Side chains at the interface of a nanobody and a dehydratase domain

The target is a FAS1-like dehydratase domain-containing protein from a Dehalococcoidia bacterium, possibly just one domain of it: MSEKPIISDEFKDKTGVALELGVYEIEKGMLQKFARAIDDPNPLWETIAPPIFIVTIGGEQFGEKLITPMFQDGLLHGSTELEFFQPVRPGDKITVTGKIASIRERSRMAFVTFEISYTNQKHELVARCQQTMIAYHTEKAKND

The binder is a nanobody with this starting sequence: EVQLVESGGGLVQAGGSLRLSCVASGISLSYNVLAWYRQPPGNERDWVATIVMFFRFYADSVKGRFTVSRDNAKNTLYLQMNSLEPEDTATYYCWDFNKDIWGQGTLVTVSS

Computed backbone of the complex, before any changes:
């Protein structure tokens, strides 16, 4: 009797394989709107992006291409780590790529860490995000 | 077509807690930049909290007492409000940065 795996082998085989999530041109208007959204009036944000801005791009594609196909049941956010290497400015074109960095199954849970990389038009890494999700089956609550 | 609907407001005594919900229809809230604002009676709308992915930002007046969170499976944004004070009395609105749309608001009244 095999139990249904929380993460299908298809995704385990794709660990380490980068997927392009999109290419985004950074506009001054985007930065101004974002600064208002976090109530940060620093005039520097007119000329460079606040570091955290980078995570606002590519999220829909990350959800559609990596999260939704992989997780069919219970899902929790475990952690997010973000590293910044270079400033982002209006006019930059940022390529967002995502990959499964690791899958660890323990008991009735799977810990899936994604790595999201942000690179500019000069092929330089400007930021990196590691996001860990925790997947589990919800069916057992019904039988208790 | 896109709507945000807040709920969970009401009357609560000072020191109490309340959890607000903002449910979206017609759009996914996953990975959007979402915020809570509040409008005290007779005043302008003030920023309360913003969630960017899983990063959370708070106005100084609510830090340590309020927590913003998101449940992507339920397409819902939450605001957990603890240690409530009469100054927290306001209509609370959720806002989606990406679509620039607001909910209709839910009234919170904190009595002394």
């Amino acid at each position: 009797m095999s139990e249904k795996p929380i993460i299908s082998d298809e995704f385990k085989d794709k660990t380490g394989v980068a997927l392009e999530l999109g290419v985004y041109e950074i506009e001054k208007g985007m930065l101004q709107k974002f600064a208002r959204a976090i109530d940060d009036p620093n005039p520097l944000w007119e000329t460079i992006a606040p570091p955290i801005f980078i995570v606002t791009i590519g999220g829909e594609q990350f959800g559609e291409k990596l999260i939704t196909p992989m997780f069919q049941d219970g899902l929790l956010h475990g952690s997010t780590e973000l590293e910044f290497f270079q400033p982002v400015r209006p006019g930059d074109k940022i390529t967002v790529t995502g990959k499964i960095a690791s899958i660890r199954e323990r008991s009735r849970m799977a810990f899936v860490t994604f790595e999201i990389s942000y690179t500019n038009q000069k092929h330089e890494l400007v930021a990196r995000c590691q996001q860990t999700m925790i997947a589990y089956h919800t069916e057992k609550a019904k039988n208790d | 077509e896109v709507q945000l609907v807040e709920s969970g407001g009401g009357l609560v005594q000072a020191g109490g807690s309340l959890r607000l919900s903002c449910v979206a229809s017609g759009i996914s809230l996953s990975y959007n930049v979402l915020a809570w604002y509040r409008q005290p009676p007779g005043n302008e709308r003030d920023w309360v909290a913003t969630i960017v992915m899983f990063f959370r930002f708070y106005a100084d007046s609510v830090k340590g007492r309020f927590t913003v969170s998101r449940d992507n499976a339920k397409n819902t944004l939450y605001l957990q409000m603890n240690s409530l004070e009469p100054e927290d009395t306001a209509t609370y609105y959720c806002w989606d940065f990406n679509k620039d749309i607001w909910g209709q608001g839910t009234l919170v009244t904190v009595s002394s």

The site combines helical target residues, including F34, A37, I38 and I52, with strand residues such as H77, Q131 and M133. It is largely hydrophobic, with charges at K33, D39 and E60. The nanobody meets it with all three CDR loops and framework W47. Numbering is sequential along each chain, not an antibody scheme. Every structure and change in binding described here is computed, not measured.

In this model, V33I, F54S and F57I together leave the binder worse at binding the target. Originally, V33 in CDR1 touches target T56, while in CDR2, F54 lies against target H77, Q131 and M133, and F57 against target I38 and I52. Losing two rings may be costly, but the variant has no reliable pose to confirm this.

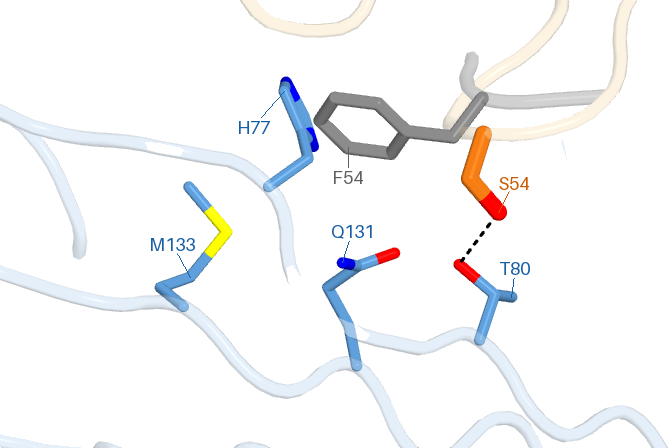
F54S near target H77, Q131 and M133, with the old side chain gray, the new one orange and target residues blue. Each close-up shows one of several predicted models, with close polar atoms joined by dashes; only those that persist from model to model count as bonds in the text.

The S30F variant is predicted to associate more readily than the starting design. This CDR1 serine has no consistent contact, whereas phenylalanine reaches target I67 and M133, probably burying hydrophobic surface. Binder Y31 also gains a hydrogen bond to target Q131. S30F is carried forward.

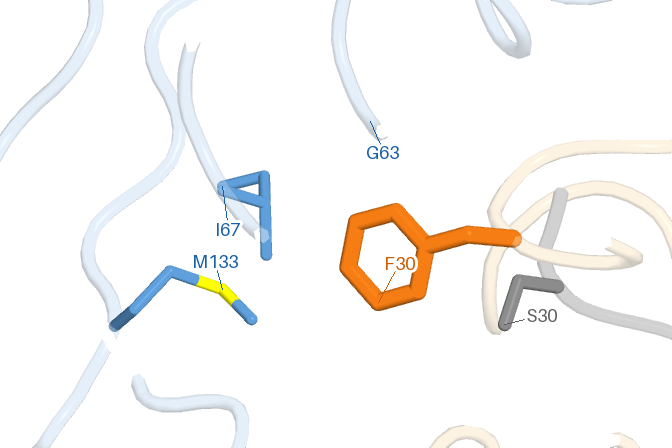
S30F beside target G63, I67 and M133.

With S28Q, Y31H and W95D, the modelled binder holds the target far less tightly. Beforehand, binder S28 grazes target E60 and E64, Y31 bonds to target Q131, and W95 in CDR3 covers target K33 and A37. Replacing a large ring with a charge could be damaging, but no dependable pose emerges to explain the result.

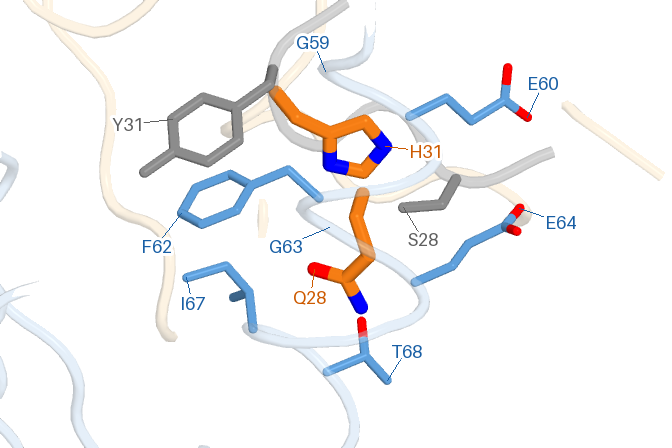
Y31H and S28Q near target G59, E60, F62 and E64.

The pair F30T and F55L is a predicted setback. Threonine gives up the contacts with target I67 and M133, plausibly because it is too short, and binder Y31 loses its bond to target Q131. Leucine at CDR2 position 55 still touches target I52.

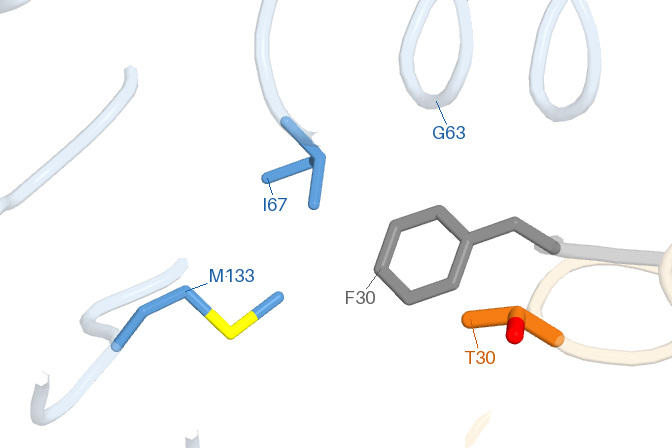
F30T beside target G63, I67 and M133.

In the model, V33I and N98W make the binder much better at binding. Isoleucine keeps valine's contacts with target F34 and T56 and adds F53. In CDR3, asparagine's hydrogen bond to the target T56 backbone gives way to tryptophan lying against target M30, F53 and I57, a hydrophobic patch that should suit its broad ring. Both substitutions join the best design so far.

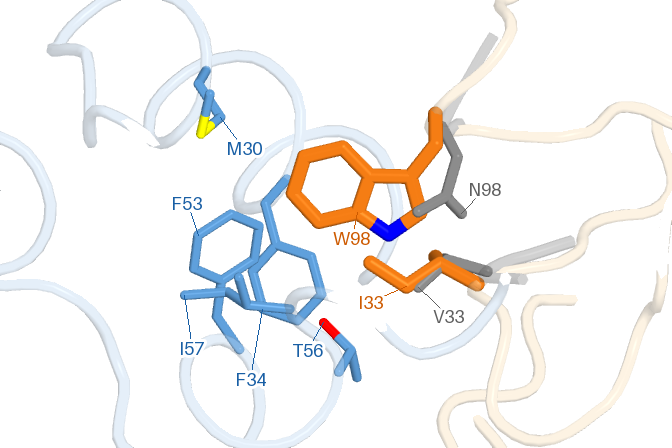
V33I and N98W among target M30, F34, F53, T56 and I57.

The variant with F30I and I33Q is expected to associate far less readily. It removes a ring from target F62, I67 and M133 and puts a polar amide where isoleucine meets target F34, F53 and T56. Either could weaken hydrophobic packing, although the new pose is too uncertain to say.

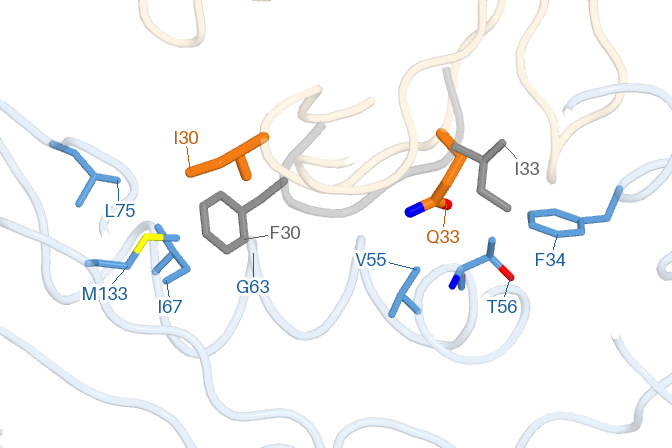
F30I and I33Q near target F34, T56, I67 and M133.

With F55V and F57L, predicted binding is much looser. Both phenylalanines rest on target I52. Valine only brushes it, and leucine retains just target I38. These smaller side chains apparently cannot cover the same surface.

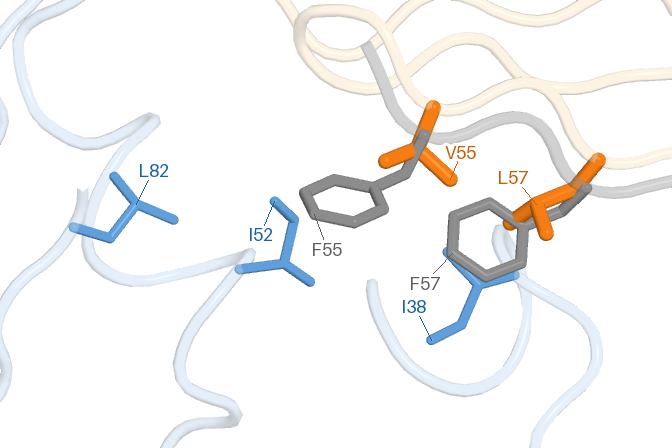
F57L and F55V beside target I38, I52 and L82.

Together, S28N and Y31N are a predicted improvement. CDR1 position 28 trades contact with target E64 for contact with G63 and a hydrogen bond to T68. Binder N31 gives up tyrosine's packing on target F62 and Q131 but keeps the hydrogen bond to Q131, so a ring seems unnecessary here. Both asparagines are kept.

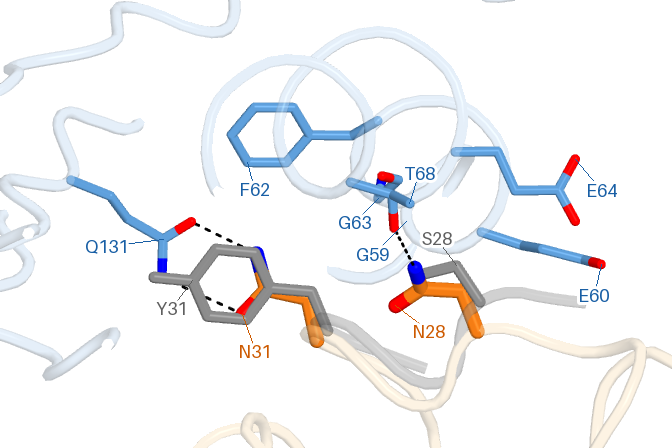
Y31N and S28N near target F62, G63, E64, T68 and Q131.

In this model, F97I leaves the binder worse at binding. The CDR3 phenylalanine touches target K33, F34 and F53, and its backbone bonds to K33. Isoleucine retains only the packing on K33, suggesting that the ring is needed to reach the target's two aromatic residues.

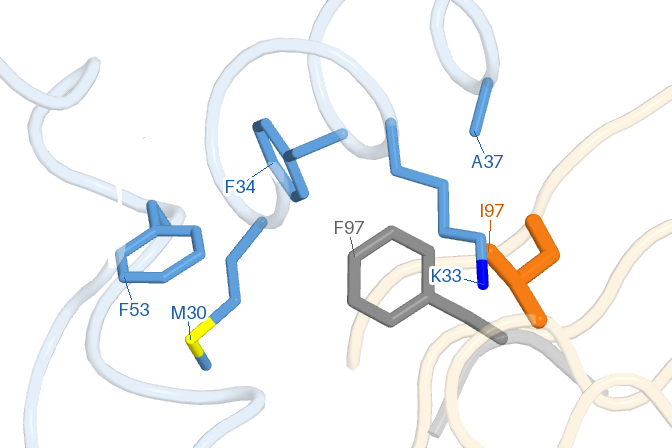
F97I beside target K33, F34 and F53.

The variant carrying I27Y, N32G and K99H is computed to associate more readily. Binder I27 in CDR1 and K99 in CDR3 hardly reach target E60, whereas tyrosine lies against it and histidine hydrogen-bonds to it. Binder N28 exchanges its bond to target T68 for one to the E60 backbone. Position 32 has no lasting contact either way. Closer engagement of target E60 may explain the gain, and all three substitutions enter the best design so far.

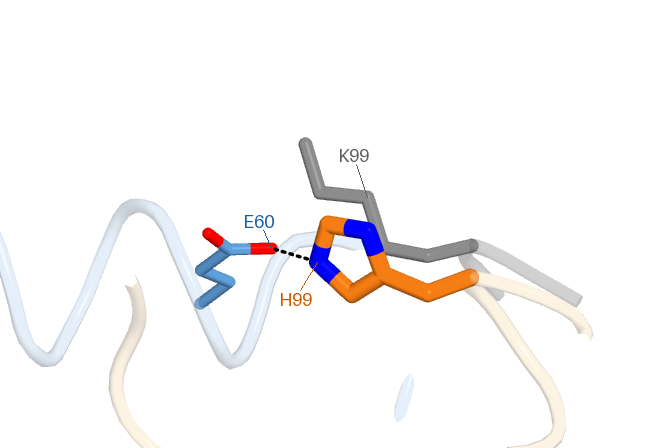
K99H beside target E60.

With N31T, the binder is predicted to bind less tightly. Threonine touches target F62 but loses the hydrogen bond to Q131, and binder Y27 and N28 both let go of target E60. Tyrosine and asparagine can each make the Q131 bond, which threonine may be too short to form.

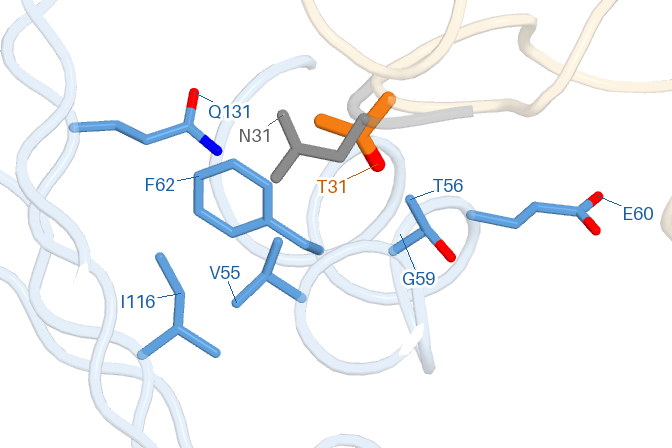
N31T near target E60, F62 and Q131.

M53L with W98M is a large setback in the prediction. At CDR2 position 53, contact shifts from target V55 to T80 and L82. Methionine at 98 finds no stable partner, leaving tryptophan's patch on target M30, F53 and I57. That loss is a plausible cause, though the leucine may contribute.

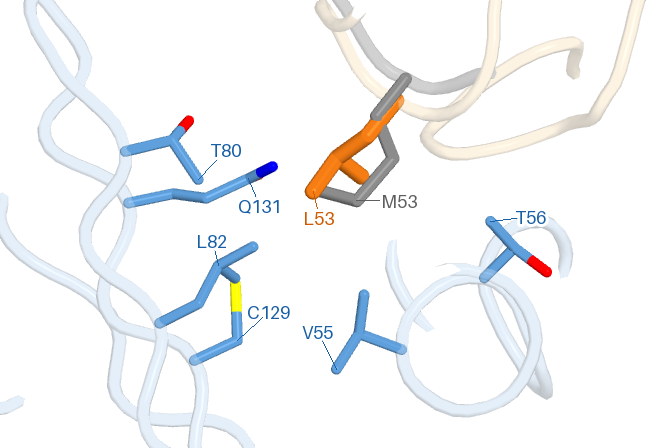
M53L among target V55, T80 and L82.

In the model, F30S and F55I leave the binder poorer at binding. Binder F30 now spans target G63, I67, L75 and M133, while serine merely skims G59, E60 and I67. Isoleucine at 55 keeps target I52 but loses L82. Both changes thin the hydrophobic contact.

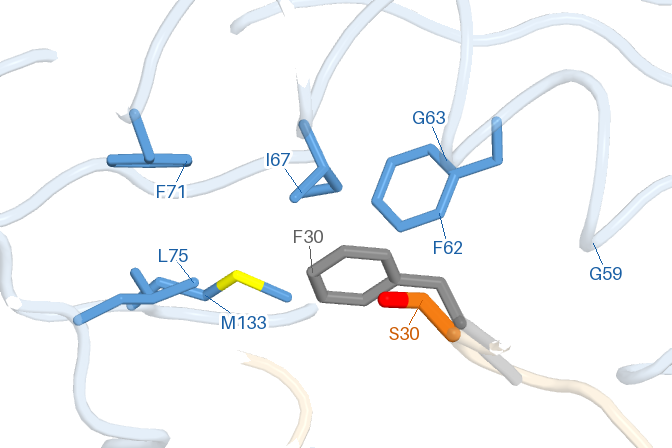
F30S near target G63, I67, L75 and M133.

The F30L and F57I variant is predicted to associate much less readily. Leucine touches target F62 and I67 but misses the strand residues L75 and M133, and isoleucine keeps target I38 but not I52. Being hydrophobic seems insufficient without the reach of a ring.

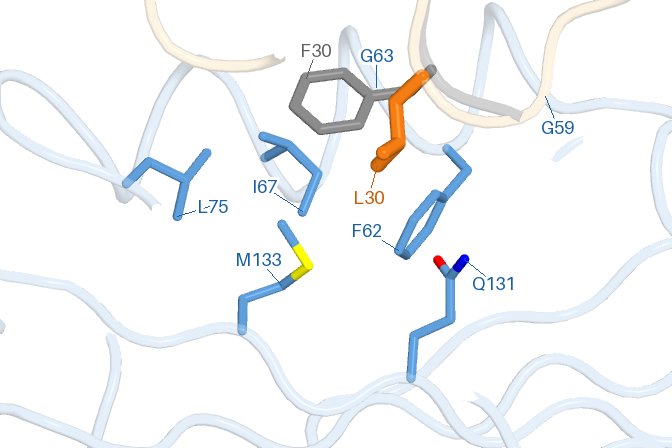
F30L near target F62, I67, L75 and M133.

With T50S, F54L and F57L, the computed grip on the target is far weaker. Serine at CDR2 position 50 preserves the hydrogen bond to the target A37 backbone but, lacking threonine's methyl group, no longer packs against A37 and I38. Binder L54 still meets target H77, while L57 again loses target I52.

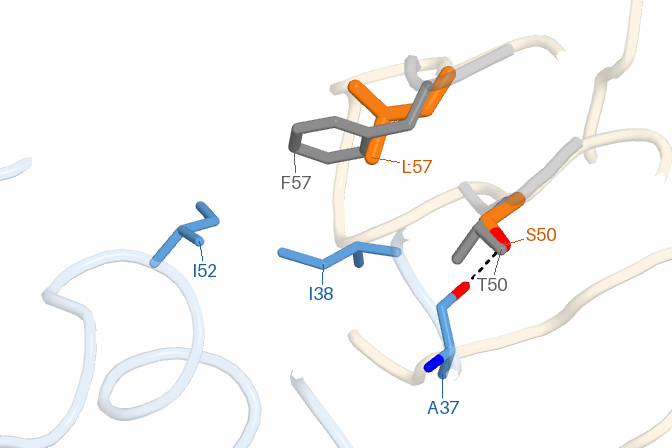
T50S and F57L beside target A37, I38 and I52.

T50I and H99E amount to a major predicted setback. Isoleucine keeps the packing on target A37 and I38 but has no hydroxyl for the backbone bond. Glutamate loses histidine's bond to target E60 and may be repelled by its like charge.

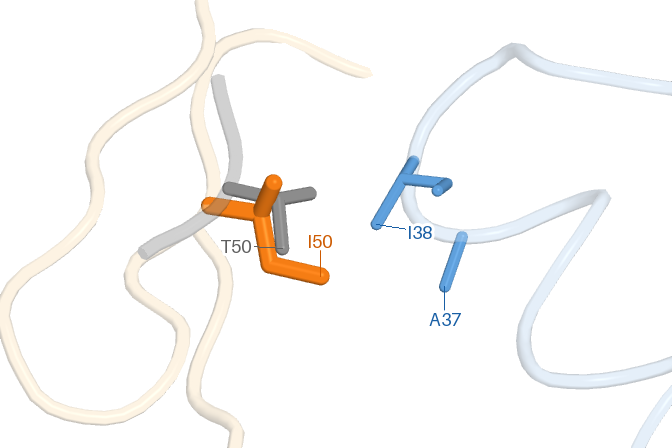
T50I beside target A37 and I38.

In this model, V52Y, W95Y and D100E leave the binder far worse at binding. Before the change, V52 in CDR2 fits against target F34 and I52, W95 covers target K33 and A37, and D100 in CDR3 forms a salt bridge with target K33. Tyrosine might crowd the valine's space, but without a trustworthy pose the cause stays open.

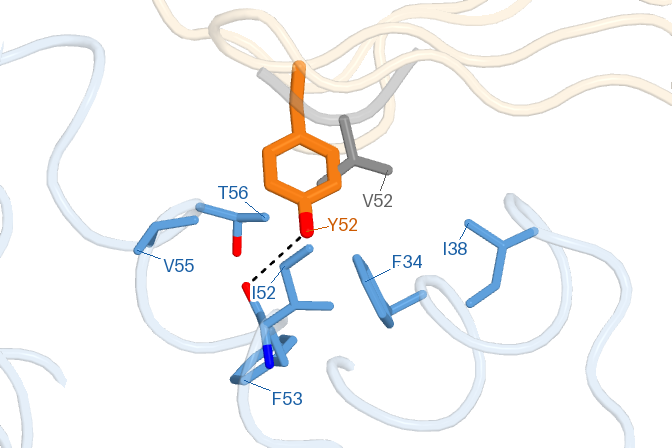
V52Y near target F34, I38 and I52.

The W98N variant is expected to associate far less readily. Asparagine recovers its hydrogen bond to the target T56 backbone but abandons M30, F53 and I57, and binder Y27 and N28 lose target E60. Made alone, this reversal shows that tryptophan matters greatly in the model, probably through the surface it buries.

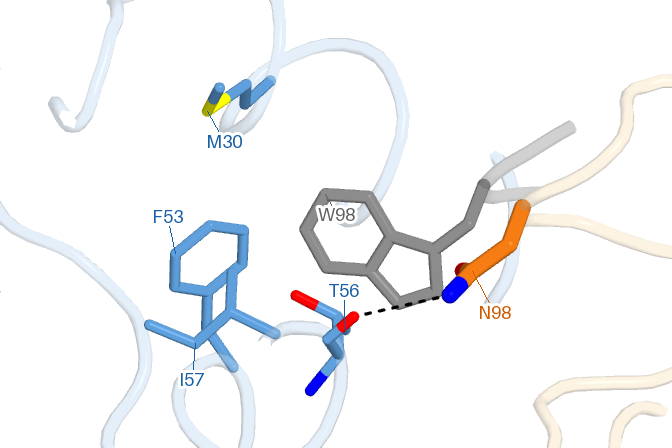
W98N among target M30, F53, T56 and I57.

The best design overall carries I27Y, S28N, S30F, Y31N, N32G, V33I, N98W and K99H. It is predicted to bind far better than the starting nanobody, with a confidently modelled interface: EVQLVESGGGLVQAGGSLRLSCVASGYNLFNGILAWYRQPPGNERDWVATIVMFFRFYADSVKGRFTVSRDNAKNTLYLQMNSLEPEDTATYYCWDFWHDIWGQGTLVTVSS

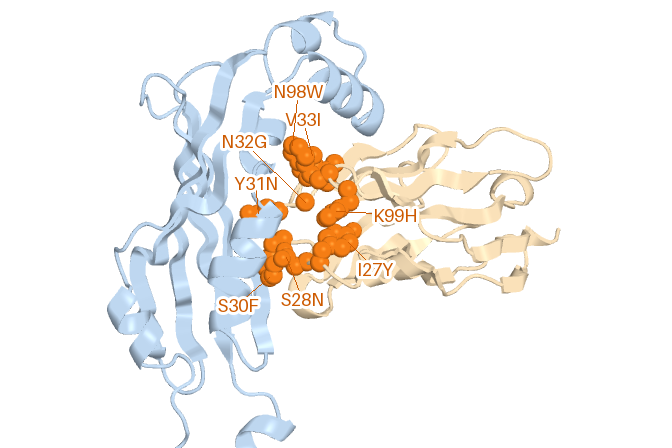
The final complex, with the target pale blue, the binder pale orange and side chains that differ from the start as orange spheres.

The predictions favor aromatic side chains on this target's hydrophobic patches. Single substitutions support binder W98 against target M30, F53 and I57, F97 against target K33, F34 and F53, and F30 against target I67 and M133. Combined substitutions suggest, less firmly, keeping binder F54, F55, F57 and W95, along with compact hydrophobic residues at 33 and 52.

Among polar contacts, the predictions favor a side chain at binder position 31 that can bond to target Q131, as asparagine does. More tentatively, they favor binder T50, which both packs on and bonds to target A37, binder Y27, N28 and H99 around target E60, and binder D100 opposite target K33. They argue against shrinking the rings at the hydrophobic patches, trading broad packing for a lone hydrogen bond, and placing a negative charge beside target E60.